# Side-chain substitutions in a minibinder against FlhE

The target is the flagellar protein FlhE from an unclassified member of the Alcaligenaceae.

Target sequence: MASRQPSLHRTCLALATTMLLAGAGQASAQTGKHAWTFANVSSGLHSVDHAVTVTYQPVKKLPRGALITQVYATRDYTGQADVQTSLCWGGTQHCVDIIGRSISTRAFNGKNAAQPLYLVHRLRARRDSPSPLHVKGNVTVWYATPPQPQDTPQR

Starting binder sequence: DESDEGLTPEQREARRIRREIIRELRRKFRSPEEQESIDAMDQWLREMEASPESAQRLLDVVQEEKPSFDAVLEAFFELADEYDAQQ

All structures and binding effects described here were predicted by computation, and none was measured.

## Round 1: M48R and E49L

In a binder loop, M48 lay against target Y72 and E49 grazed target R101. With M48R and E49L, predicted binding was weaker, so the starting design remained the parent. R48 kept the Y72 contact and hydrogen-bonded to target S102, while L49 made no steady contact. Placing a positive charge near R101 while removing a negative one was probably unfavorable.

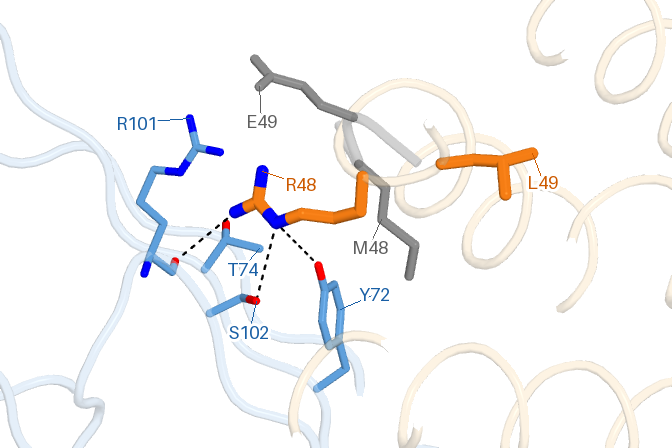
M48R and E49L near target Y72, R101 and S102, with old side chains gray, new ones orange and target residues blue. Each close-up shows one of several predicted models, with close polar atoms joined by dashes; the text counts only contacts that most of the models share.

## Round 2: D84N

Binder D84, in helix 4, touched target I103 and hydrogen-bonded to S102 and the backbone of S104. D84N ranked lower and was dropped. Asparagine kept only the S102 bond, perhaps because a neutral amide accepts hydrogen bonds less strongly than a carboxylate.

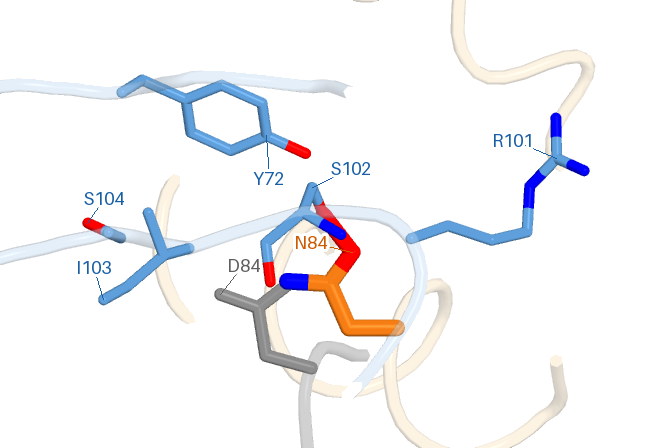
D84N beside target S102, I103 and S104.

## Round 3: A80G

Binder A80, also in helix 4, rested on target Y72. Predicted affinity rose with A80G, which became the parent. Glycine itself only brushed target S104, but its neighbors rearranged. Binder E47 formed a salt bridge with target R101, binder Y83 bonded to S102, and binder D84 traded its earlier contacts for packing against S104. The gain may have come from this resettling.

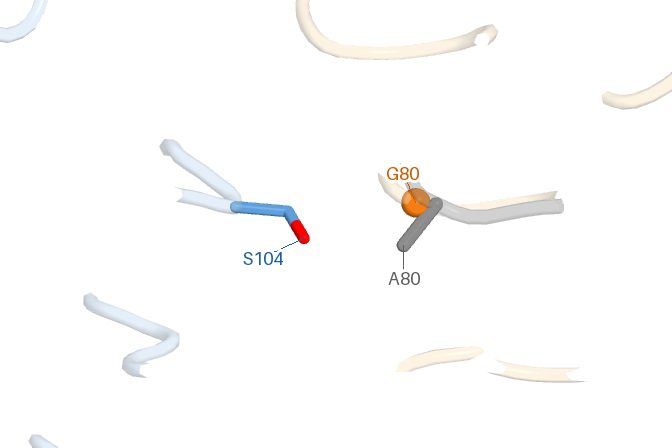
A80G near target S104, with the old binder laid onto the new pose.

## Round 4: L73Q and D81A

In binder helix 4, L73 sat against target K33 and W142, and D81 formed a salt bridge with target R106. Together, L73Q and D81A were predicted to impair binding severely and were discarded. The pose shifted: Q73 bonded to the backbone of target G32, and A81 scarcely reached S104. Losing either the hydrophobic packing or the charge pair could have been responsible.

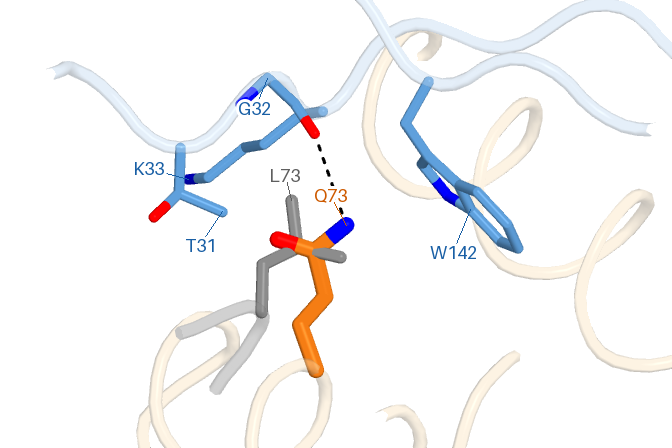
L73Q among target G32, K33 and W142.

## Round 5: Q43S and W44R

In binder helix 2, Q43 hydrogen-bonded to target N138, and W44 leaned on target Y72 and S104. The variant with Q43S and W44R was expected to be a much weaker binder, and the parent was kept. Serine made no steady contact, and arginine retained only Y72. A charged group probably suited this aromatic surface poorly, though the lost N138 bond may also have mattered.

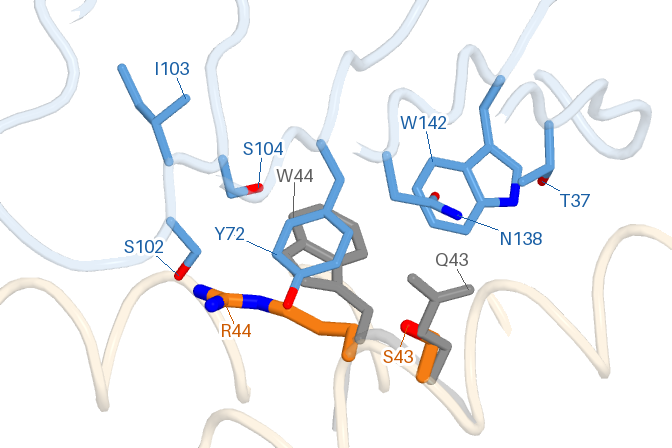
Q43S and W44R near target Y72, S104 and N138.

## Round 6: D84P

In the parent, binder D84 lay against target S104. Predicted affinity fell with D84P, so it was set aside. Proline had no lasting target contact, and the bonds from binder Q43 and Y83 to the target disappeared. Lacking a backbone NH, proline may have distorted the end of helix 4.

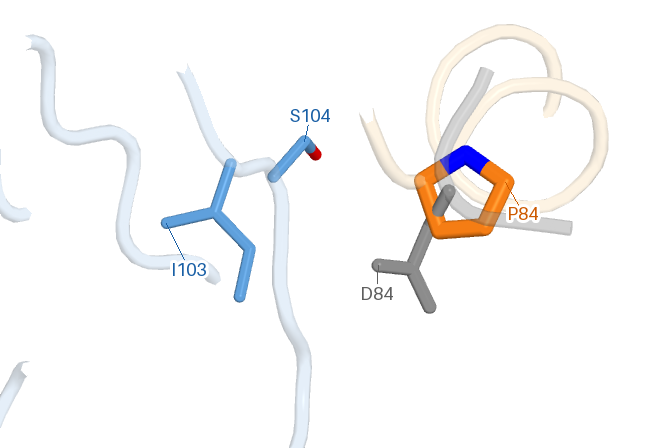
D84P beside target I103 and S104.

## Round 7: F69L and F77M

Binder F69 skimmed target K33, while binder F77 covered target Q70 and W142. The combination of F69L and F77M ranked lower and was not kept. Leucine lost touch with the target, but methionine retained both partners. The contacts explained little, although a flexible chain may fit against W142 less snugly than a flat ring.

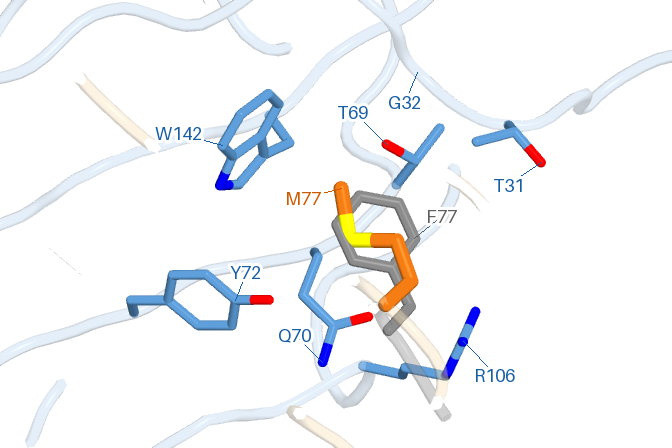
F77M beside target Q70 and W142.

## Round 8: E78D and Q87P

Binder E78 lightly touched target R106, and Q87, the binder's last residue, brushed target I99, G100 and S102. Predicted binding was weaker with E78D and Q87P, leaving the parent unchanged. D78 gained a salt bridge with R106, but P87 made no steady contact and binder Y83 lost its bond to S102. Disturbance of the binder's tail may have outweighed the new charge pair.

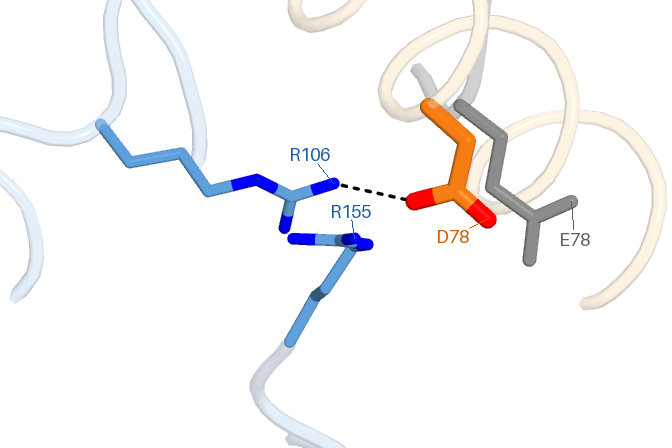
E78D near target R106.

## Round 9: L73Q

Here L73Q was made alone, replacing the binder leucine that lay on target K33 and W142. Predicted affinity fell sharply, and the leucine stayed. Glutamine still reached K33 but no longer W142, suggesting that this tryptophan needed a nonpolar partner here. This substitution could by itself have accounted for the large drop in round 4.

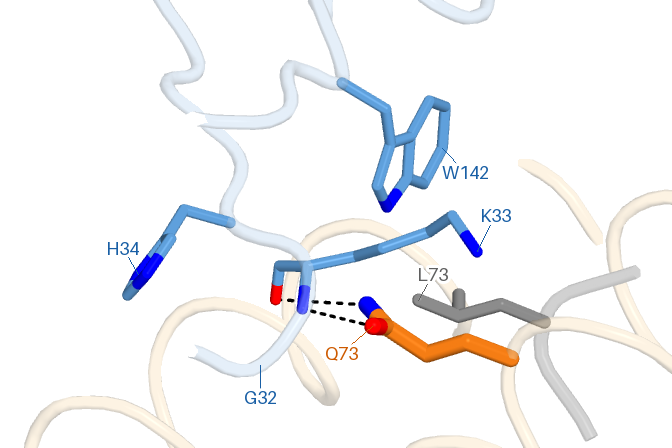
L73Q near target K33 and W142.

## Round 10: W44I and D70E

Binder W44 contacted target Y72 and S104, while binder D70, in helix 4, grazed target Q30, T31 and K33. W44I with D70E was predicted to improve binding and became the parent. Isoleucine bridged Y72 and W142, whereas E70 remained at the fringe, near T31 and K33. Binder S37 also regained a hydrogen bond to W142, though the Q43 bond and E47 salt bridge were lost. A compact hydrophobic side chain may have fitted better between the target's rings, but neither substitution was tested alone.

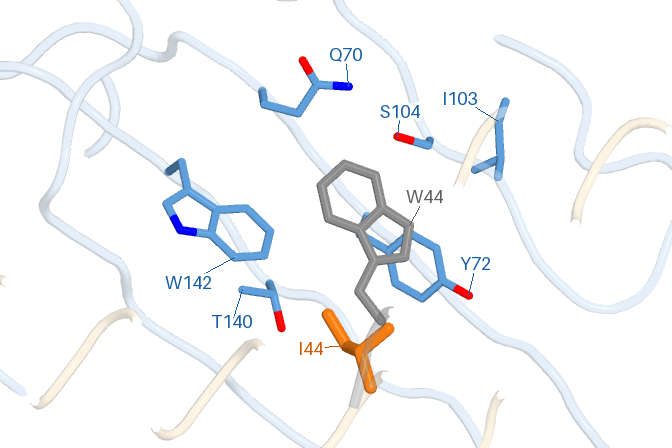
W44I near target Y72, T140 and W142.

## Round 11: F77I

Binder F77 still spanned target Q70 and W142. F77I was expected to be a far weaker binder and was abandoned. Isoleucine touched only Q70, and binder S37 lost its bond to W142. Together with the methionine variant, this suggested that both the reach and the flat shape of phenylalanine mattered.

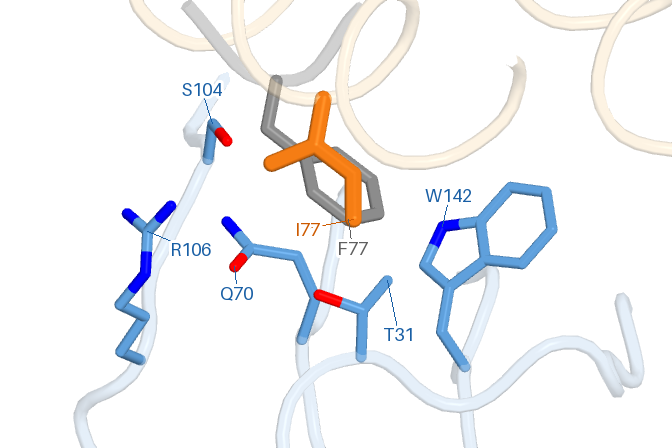
F77I near target Q70 and W142.

## Round 12: I44V and Q87H

Binder I44 contacted target Y72 and W142, and binder Q87 rested on target G100. With I44V and Q87H, the design ranked lower, so the parent stood. Valine held only Y72, histidine merely skimmed the target loop around G100, and binder L73 also came away from W142. Valine, one carbon smaller, may have underfilled the site, although histidine could have contributed.

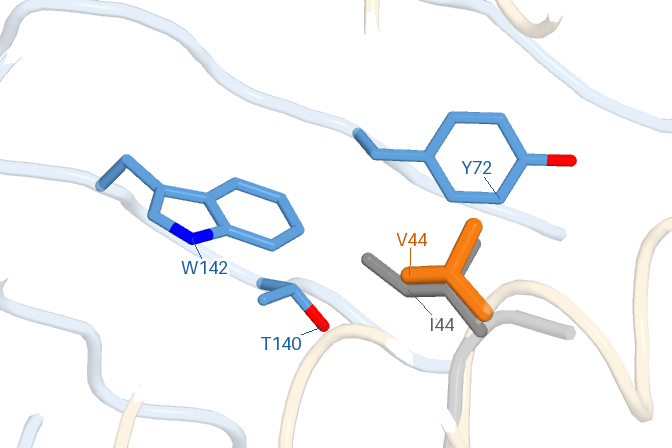
I44V near target Y72 and W142, with the old binder laid onto the new pose.

## Round 13: E70Q

Binder E70 had only glancing contact with target T31 and K33. E70Q made predicted binding much weaker and was not carried forward. Yet the glutamine packed against target A29 and T31 and hydrogen-bonded to T31, so the contacts did not explain the result. The negative charge, shared by the original aspartate, may have mattered near K33.

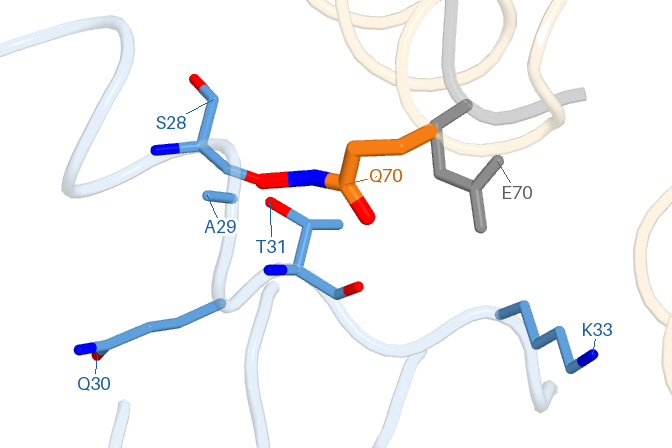
Binder E70Q near target A29, T31 and K33.

## Round 14: G80L and D84Q

Binder G80 hardly touched target S104, while binder D84 again contacted I103 and bonded to S102 and the S104 backbone. Predicted affinity rose with G80L and D84Q, giving a new parent. Leucine packed against target Y72 and S104, glutamine kept only I103, and binder M48 left Y72. The added hydrophobic packing plausibly outweighed the lost hydrogen bonds, though the pair was not separated. Since glycine had earlier outranked alanine, position 80 followed no simple size rule.

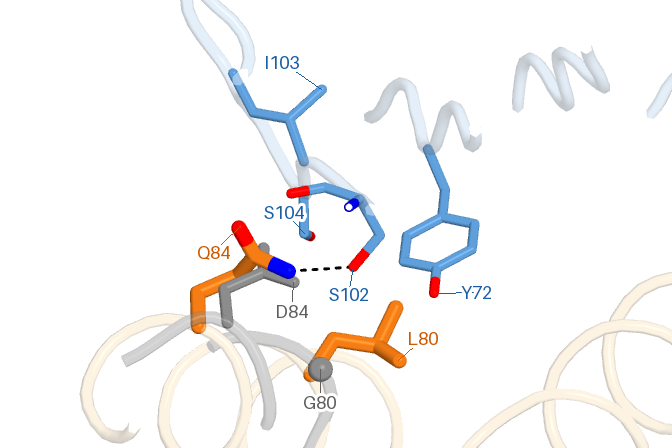
G80L and D84Q near target Y72, S102, I103 and S104.

## Round 15: A40F

Binder A40, in helix 2, sat directly against target W142. A40F ranked far lower, and alanine was retained. The new ring touched target A35, W36, T37 and T140 as well as W142. Despite this broader contact, it probably crowded a spot where the helix approached the target closely.

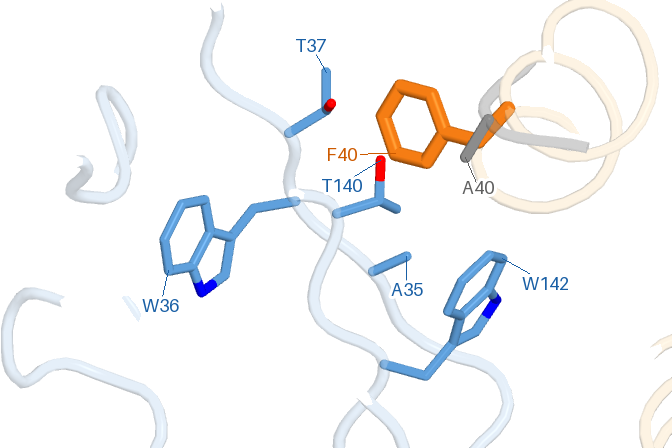
A40F among target A35, W36, T37, T140 and W142.

## The final design

The best design came from round 14 and differed from the start by W44I, D70E, A80L (by way of glycine) and D84Q. It ranked far higher than the starting binder, and its interface was predicted with confidence.

Final binder sequence: DESDEGLTPEQREARRIRREIIRELRRKFRSPEEQESIDAMDQILREMEASPESAQRLLDVVQEEKPSFEAVLEAFFELLDEYQAQQ

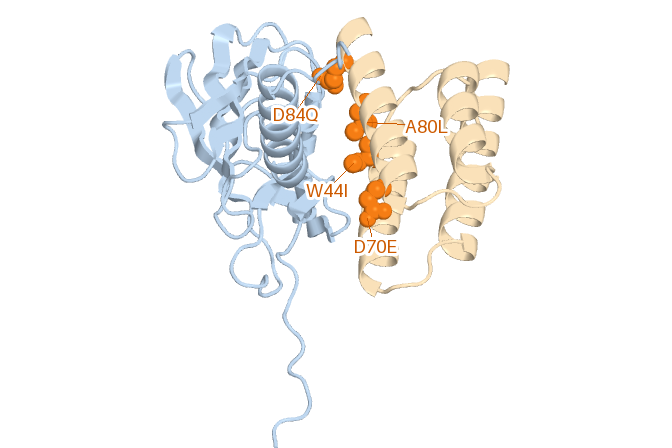
The whole final complex, with the target pale blue, the binder pale orange and side chains that differ from the start as orange spheres.

## What the predictions favored against FlhE

The predictions favored a hydrophobic cluster around target W142, built from binder A40, I44, L73, F76 and F77, with a hydrogen bond from S37. Single substitutions supported a small side chain at 40, a nonpolar one at 73 and phenylalanine at 77. Binder I44 and L80 covered target Y72, though each arrived with a second substitution.

Around this core, acidic binder residues faced basic target residues: E34 paired with K33, E36 with K60 and D81 with R106. An acid was also preferred at binder position 70, despite little direct contact. Position 84 accepted glutamine alongside L80, but asparagine or proline alone lowered predicted affinity.

The changes to avoid were bulk at binder position 40, a polar side chain at 73, loss of the ring at 77 and loss of the charge at 70. Less certainly, the predictions also disfavored arginine at 44 or 48 and proline at the binder's last position. Extra contacts alone were no guarantee of stronger predicted binding.